Researcher: The target is the chemotaxis protein CheW from Mesoaciditogaceae: MTVKAPEKPFEILGLIINDREYAVDIEMVELIVETPEIAKVPNSKDFLKGVMNLRGRIVPVVDTKKLTKSSGKESNPNSNIVITRIEDNEVGFLVDSVTEVMWVKPDEFDTTLKIDGSSYVKGVIMKGNRLLSFLDLAKIVKDEIDSNI

The starting binder is an antibody Fv: VH: DVQLQESGPSLVKPSQTLSLTCSVTGDSITIGYWSWIRKFPGNRLEYMGYVFYGGKTYYNPSLKSRISITRDTSKNQYYLDLNSVTTEDTATYYCANDNLDYWGQGTLVTVSA VL: DIVLTQSPATLSVTPGNSVSLSCRASQSIDWLFHWYQQKSHESPRLLIKFISDRMSGIPSRFSGSGSGTDFTLSINSVETEDFGMYFCQQSESKNPTFGGGTKLEIK

Structure prediction before any mutation:
């Protein structure tokens, strides 16, 4: 899959998933919450942690560790959910923590590099000595959430 | 359509704490940096700092010992406290979003005995 | 901190003429440089971001240019509504800073 590099700076939300740095397009993010109780859905796919009640709305929660093929350490108990809205779908993404918001310049983003081999990583952000894998949330929702509804 | 509005006293005495509220509508303050900026007489603008998720903050080093920026996400408001003010803190105070493209209307705070 | 120096401090112009406002940075800035307009009794309004990208609703007579440490806001055929203060601003460093402003006034 080929992703075109942005021609102008774009803004990202930094995340930690299993001790690795990731980034998502902040324009897709609605809010960030501390992880509430999540109701499991019987016979659901591995990546679906369950559903949560967000102010009276039922929001599916995706376990990002399953989608990023990150194996290893268990998530900490203070994890966060990044609530997104993508084409009228509200989807929560469970992450270990959020770090910061930053601008990414075009020359700081490399679409030819993939650190973790996930098909949902559309490139690597190189910010000084930091490397952040850029997640394609729209693709995740389209391929894993919308197609199963 | 993000809207921001400052509120608080217009007159503060020297040595007191200047306290302001920014009320935000049309966007959630849990995302991005939520900023305070001030404009002195003579048109000099100074970035004061921001608050971010989890209560993380950044403060302009020139204000670091005196400034506190906090938030209440249930009210979608964030706050500025500036301690030990002097007449040199007289300015118009603005709240703004992280890209500084949405600003409040500004509130003039005069520090005078 | 990156110091932004605007010149001139005041620029008097007859409506219909064109002007250029200068902003010089103490360090090189790549992309994260912006222009604001502030009219009397109003809050600052973002005109141009990323050196040259006009915000939605900003007339095409406004244009931004520059690179490195030298940046310019050009206003072709100034209209009476354009008078006011203009500030440059950078977000390249962690502490955003503003220029001292240029007052655009009627001649």
């Amino acid at each position: 899959m080929t992703v075109k590099a942005p021609e102008k700076p774009f803004e990202i939300l930094g995340l930690i998933i299993n001790d690795r740095e990731y980034a998502v397009d902040i324009e897709m993010v609605e809010l960030i919450v501390e992880t509430p109780e999540i109701a499991k859905v019987p016979n659901s796919k591995d990546f679906l942690k369950g559903v949560m009640n967000l102010r009276g709305r039922i929001v599916p929660v995706v376990d990002t560790k399953k989608l990023t093929k990150s194996s290893g350490k268990e998530s900490n108990p203070n994890s966060n959910i990044v609530i997104t809205r993508i084409e009228d779908n509200e989807v929560g993404f469970l992450v270990d923590s959020v770090t910061e918001v930053m601008w990414v310049k075009p020359d700081e983003f490399d679409t030819t590099l993939k650190i973790d081999g996930s098909s949902y990583v559309k490139g690597v952000i190189m910010k000084g000595n930091r490397l952040l894998s850029f997640l394609d949330l729209a693709k995740i929702v389209k391929d894993e959430i919308d197609s199963n509804i | 359509d993000v809207q921001l509005q400052e509120s608080g006293p217009s007159l503060v005495k020297p040595s007191q704490t200047l306290s302001l509220t920014c009320s935000v509508t049309g966007d959630s303050i849990t995302i991005g940096y939520w900023s305070w900026i001030r404009k002195f007489p003579g048109n000099r603008l100074e970035y004061m700092g921001y608050v971010f998720y989890g209560g993380k903050t950044y403060y302009n080093p020139s204000l670091k010992s005196r400034i506190s920026i906090t938030r209440d996400t249930s009210k979608n408001q964030y706050y500025l406290d500036l301690n030990s003010v002097t007449t040199e803190d007289t300015a118009t105070y603005y709240c703004a979003n992280d890209n500084l493209d949405y600003w409040g209307q500004g509130t003039l705070v005069t520090v005078s005995a | 901190d990156i110091v932004l120096t605007q010149s001139p401090a005041t620029l008097s112009v007859t409506p219909g003429n064109s002007v250029s406002l200068s902003c010089r940075a103490s360090q090189s800035i790549d992309w994260l440089f912006h222009w604001y307009q502030q009219k009397s009794h109003e809050s600052p309004r973002l005109l141009i971001k990323f050196i040259s990208d006009r915000m939605s609703g900003i007339p095409s007579r406004f244009s931004g240019s520059g690179s490195g440490t030298d940046f310019t806001l050009s206003i072709n055929s100034v209209e009476t509504e354009d008078f006011g203060m203009y500030f440059c601003q950078q977000s390249e460093s962690k502490n955003p800073t503003f220029g001292g402003g240029t007052k655009l006034e009627i001649k």

Where does it sit?

Modeller: With each chain numbered sequentially, VH covers the target's I26 to E34 stretch, N80, the strand around V101, and E11. VL meets the target's K8, P9, W103 and K105. The structures and binding effects, however plausible, are computed rather than measured.

Researcher: Would Y to L at VH position 33 strengthen the grip?

Modeller: No, predicted binding stays roughly where it was. Leucine still rests against target V101 but loses tyrosine's hydrogen bond to its backbone, so that bond seems dispensable. Tyrosine stays.

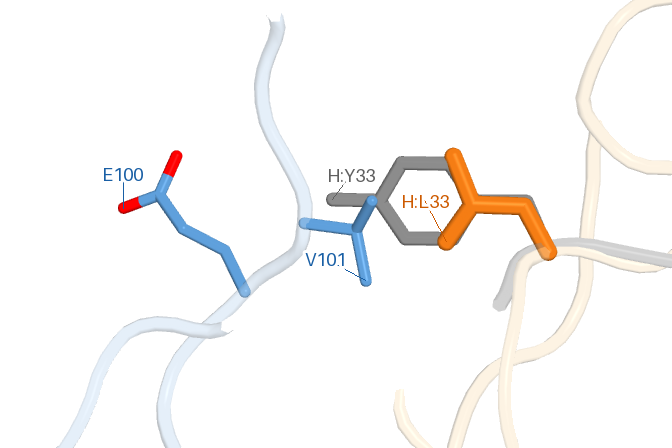
VH Y to L at position 33 beside target E100 and V101, with old side chains gray, new ones orange and target residues blue. Throughout, dashed lines are the polar contacts of just the one model drawn; the discussion ignores those that don't recur across predictions.

Researcher: With VH T to F at position 30, I to Y at 31, G to K at 32 and Y to Q at 53, is binding tightened or loosened?

Modeller: Loosened, by the look of the prediction. VH I31 lies against target I26 and V29 through I32, whereas tyrosine reaches only E30. VH Q53 finds backbone hydrogen bonds but gives up target N80 and V98. Lost hydrophobic contact may be the cost, though no substitution is isolated.

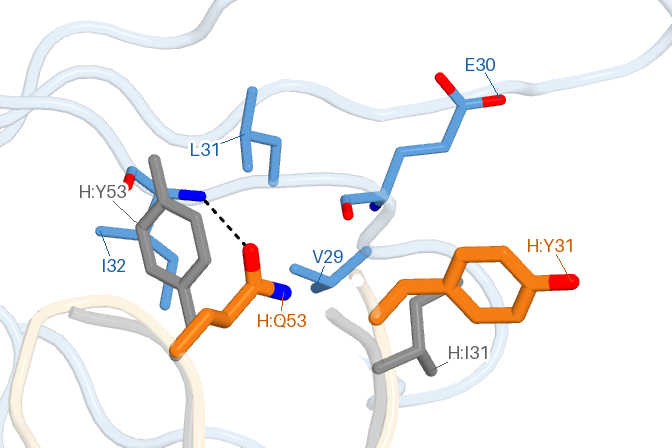
VH Y to Q at position 53 and I to Y at 31, near target V29 through I32.

Researcher: Do VH I to K at position 31 and F to N at 52 bring stronger binding than the current lead's?

Modeller: No, predicted binding weakens sharply, and no reliable complex emerges. Both swap hydrophobic side chains for polar ones, which probably suit target I26, V29, L13 and V101 poorly.

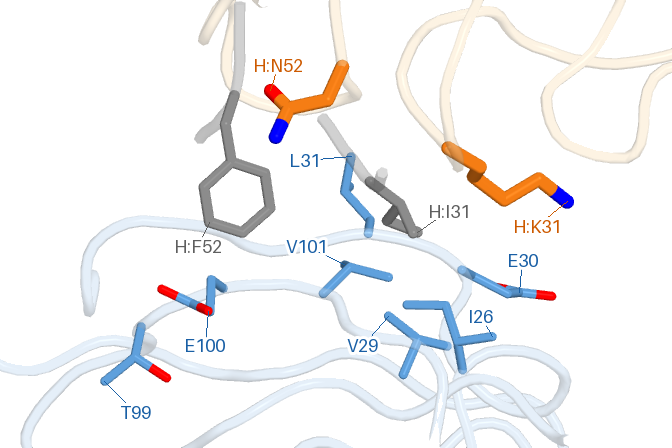
VH I to K at position 31 and F to N at 52, near target I26, V29 and V101.

Researcher: Do VH D to R at position 98 and L to F at 100 strengthen binding?

Modeller: Yes, in the prediction, and this becomes the current lead. Aspartate sits near the like-charged target E11; arginine forms a salt bridge there and touches I26. Relieving repulsion is the likely gain, although VH F100, which makes no steady target contact, could help indirectly.

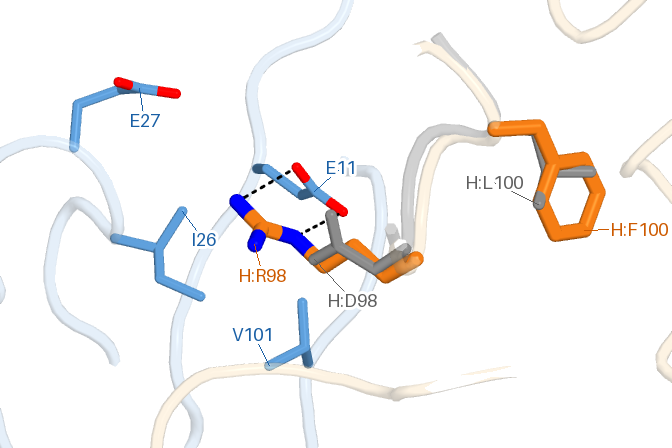
VH D to R at position 98 and L to F at 100, near target E11 and I26.

Researcher: Give me a call on VH S to N at position 28, Y to F at 53 and N to L at 99, with VL F to S at 50: keep, cut, or indifferent?

Modeller: Cut; predicted binding is far worse, with placement uncertain. The new side chains cannot supply VH Y53's hydrogen bond to target N80 or VH N99's to E11 and W103. VL F50's ring also goes, so blame cannot be assigned.

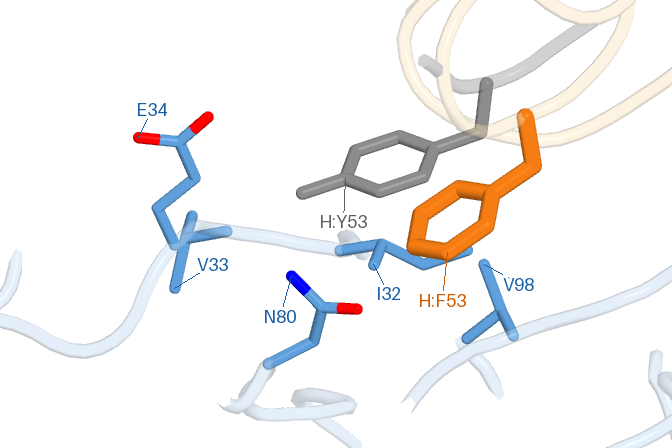
VH Y to F at position 53, near target I32, N80 and V98.

Researcher: True or false: VH T to Y at position 30, Y to R at 33 and Y to W at 53, with VL F to V at 50, bind less tightly than the current lead.

Modeller: True, far less tightly by prediction, with no dependable structure. Bulkier residues may crowd target I32, which both VH T30 and Y53 contact, while valine offers P9 and W103 less surface.

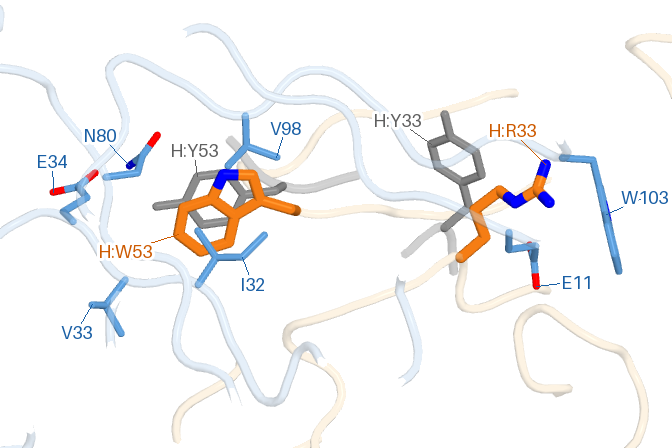
VH Y to W at position 53 and Y to R at 33, near target I32, N80 and W103.

Researcher: Would VH I to G at position 31, G to N at 32 and Y to W at 53, with VL F to D at 50, strengthen the grip?

Modeller: No, the predicted grip is much weaker and the docking unresolved. Glycine leaves no side chain for target I26 and V29, and aspartate brings charge beside P9 and W103. Either might hurt.

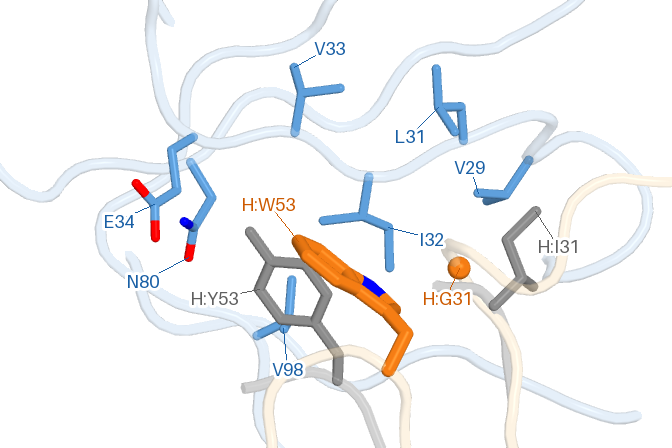
VH Y to W at position 53 and I to G at 31, near target V29, I32 and N80.

Researcher: With VL F to A at position 50 alone, is binding tightened or loosened?

Modeller: Greatly loosened, the prediction suggests, leaving no credible arrangement. Phenylalanine lies against target P9 and W103, rings that suit an aromatic partner, and a methyl group presumably cannot fill that space. This loss alone could explain the previous three steps.

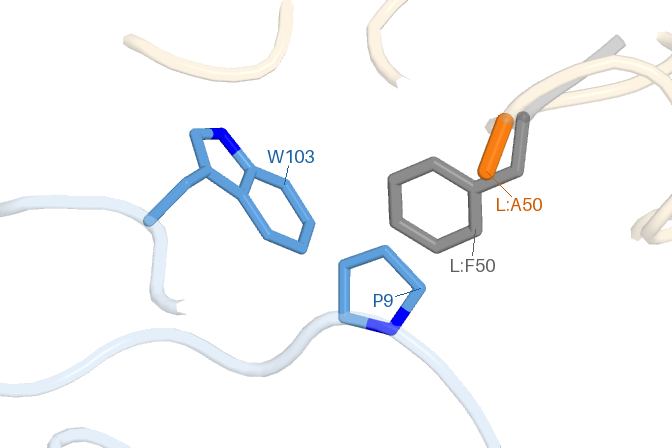
VL F to A at position 50, beside target P9 and W103.

Researcher: Does T to S at VH position 30 bring stronger binding?

Modeller: No; predicted binding matches the current lead, which stays. Threonine hydrogen-bonds to the backbone of target I32, while serine only grazes L31 and I32. That bond apparently adds little.

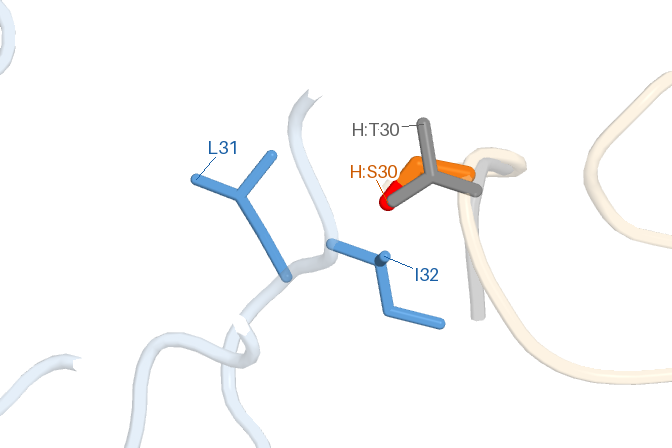
VH T to S at position 30, beside target L31 and I32.

Researcher: Do VH K to Y at position 56, R to N at 98, N to S at 99 and D to E at 101 strengthen binding?

Modeller: No, predicted binding gets weaker. VH N98 hydrogen-bonds to target E11 in place of the salt bridge, VH S99 loses E11 and W103, and VH Y56 trades a backbone bond to V98 for simple contact. These losses may add up.

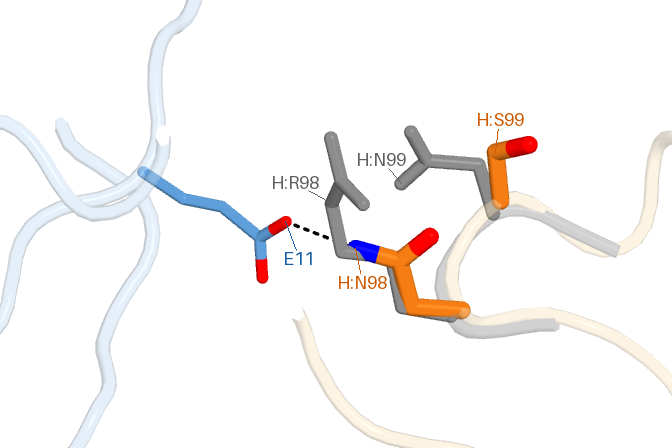
VH R to N at position 98 and N to S at 99, near target E11.

Researcher: Your call on VH T to L at position 30, F to Y at 52 and R to M at 98, with VL D to R at 30?

Modeller: Cut; predicted binding is much worse, and the geometry is uncertain. Methionine cannot pair with target E11's charge, and tyrosine adds a hydroxyl near V101. Removing VL D30's like charge beside target D107 does not rescue the combination.

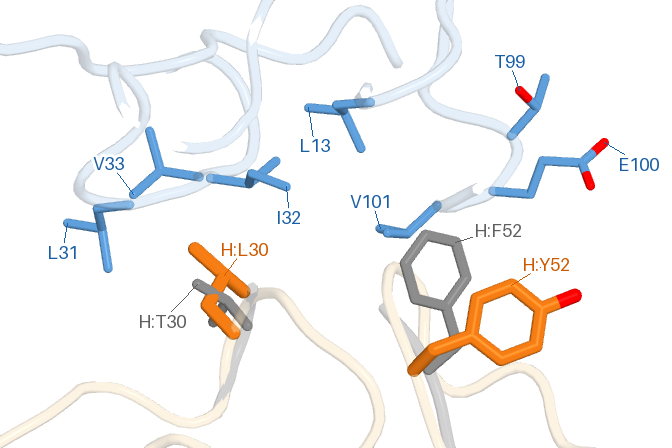
VH F to Y at position 52 and T to L at 30, near target L13, I32 and V101.

Researcher: True or false: VH T to S at position 30 and Y to F at 33, with VL D to I at 30 and F to Y at 50, bind less tightly.

Modeller: True, and by a large predicted margin, with no trustworthy complex. Serine and the loss of VH Y33's hydrogen bond are each tolerated separately. That casts suspicion on the VL substitutions, at residues contacting target K105, P9 and W103.

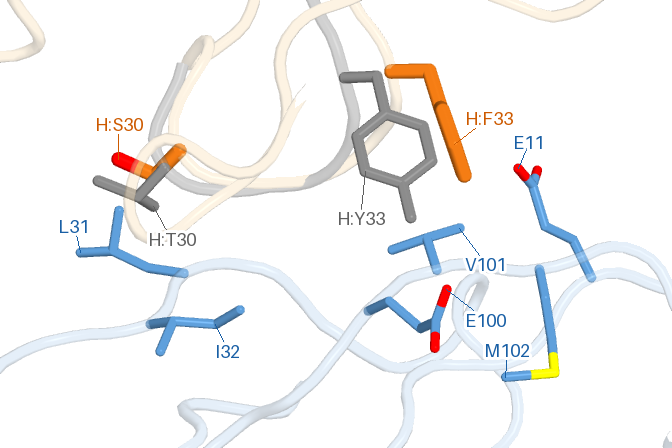
VH Y to F at position 33 and T to S at 30, near target I32 and V101.

Researcher: Would I to V at VH position 31 strengthen the grip?

Modeller: Yes, it strengthens predicted binding and joins the current lead. Valine keeps target I26, V29 and L31 and exchanges E30 for I32. The shorter branched side chain may fit this hydrophobic patch more comfortably.

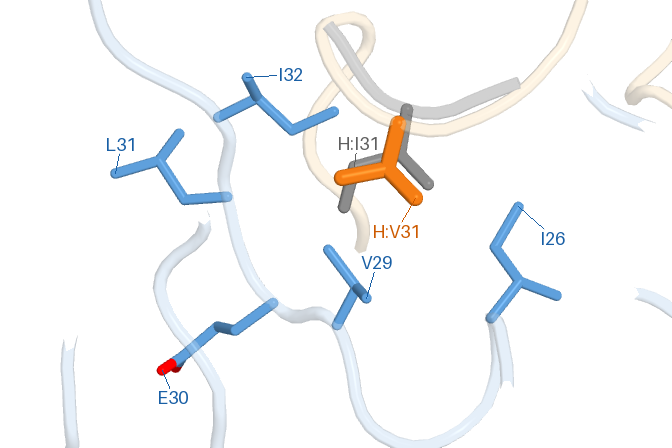
VH I to V at position 31, among target I26 and V29 through I32.

Researcher: With VH G to S at position 54, R to H at 98 and D to E at 101, plus VL N to P at 95, is binding tightened or loosened?

Modeller: Tightened, according to the prediction, so all four carry forward. Histidine hydrogen-bonds to target E11 but gives up arginine's salt bridges to E11 and E27. The other three make no steady target contact, so the contacts don't explain the gain.

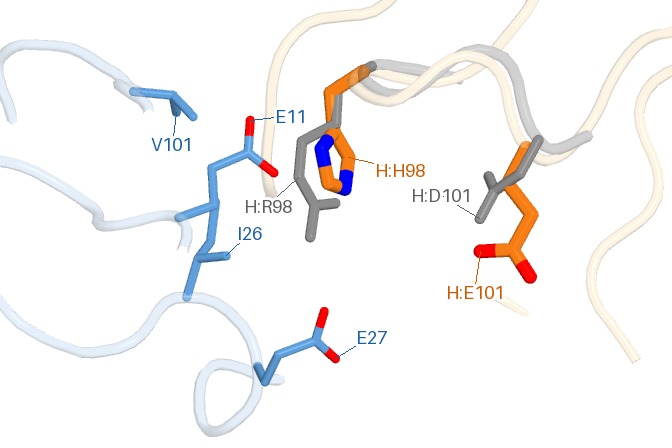
VH R to H at position 98 and D to E at 101, with target E11, I26 and E27.

Researcher: Do VH V to A at position 31, Y to E at 53 and K to S at 56, with VL F to W at 50, bring stronger binding?

Modeller: No, predicted binding weakens greatly and the binder shifts. VH A31 loses the hydrophobic patch, VH E53 loses the hydrogen bonds to target E34 and N80, and VL W50 leaves W103 for K8. Several anchors seem to fail together.

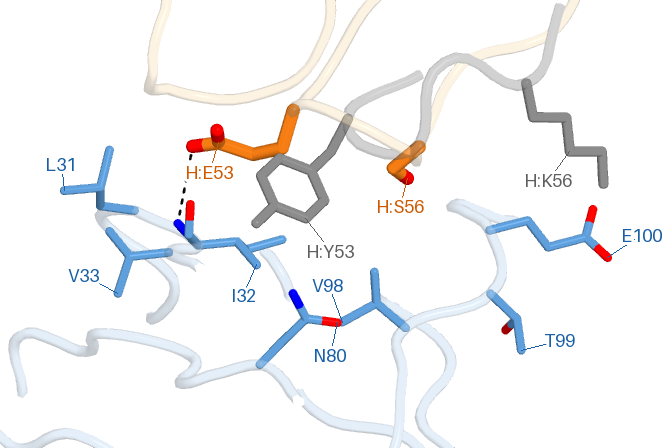
VH Y to E at position 53 and K to S at 56, near target I32, N80 and V98.

Researcher: Do VH Y to D at position 33 and H to R at 98 strengthen binding?

Modeller: No, predicted binding stays about the same, so neither is kept. Arginine regains salt bridges to target E11 and E27, while aspartate loses tyrosine's backbone bond and only brushes V101. The effects may cancel, or both may be small.

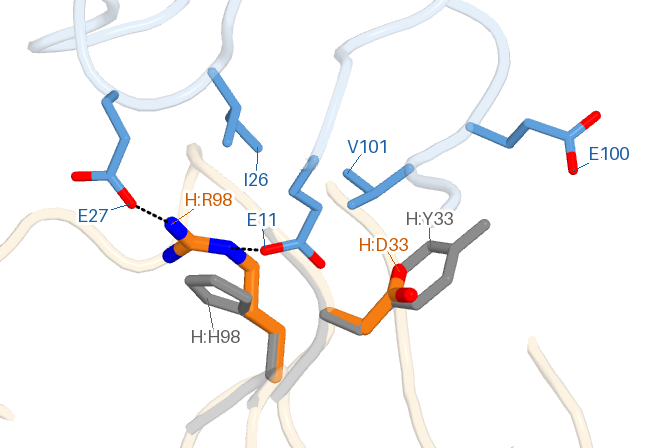
VH H to R at position 98 and Y to D at 33, near target E11, E27 and V101.

Researcher: Which design comes out best?

Modeller: The current lead, predicted to bind far better than the start. It carries VH V31, S54, H98, F100 and E101, and VL P95: VH: DVQLQESGPSLVKPSQTLSLTCSVTGDSITVGYWSWIRKFPGNRLEYMGYVFYSGKTYYNPSLKSRISITRDTSKNQYYLDLNSVTTEDTATYYCANHNFEYWGQGTLVTVSA VL: DIVLTQSPATLSVTPGNSVSLSCRASQSIDWLFHWYQQKSHESPRLLIKFISDRMSGIPSRFSGSGSGTDFTLSINSVETEDFGMYFCQQSESKPPTFGGGTKLEIK

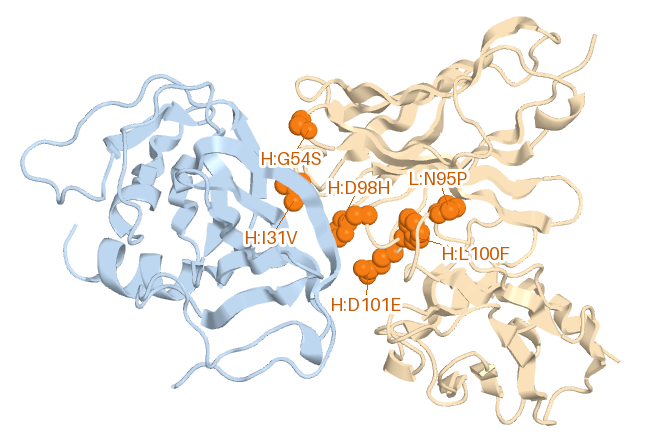
The final complex, target pale blue and binder pale orange, with side chains that differ from the start as orange spheres.

Researcher: What does this target want from a binder?

Modeller: The predictions favor phenylalanine at VL 50 against target P9 and W103, and a compact branched hydrophobe at VH 31 against I26, V29 and L31. At VH 98 they favor histidine or arginine facing target E11, though neither is tested alone.

They also support keeping VH F52 and Y53, which only change in combinations. VL W31 and L32, and the salt bridges from VL D53 and E92 to target K8 and K105, are present in the best design but untested. VH 30 tolerates serine, and VH 33 leucine. Avoid shrinking VL F50, and be wary of an acid beside target E11 or of very small, bulky or charged residues at VH 31.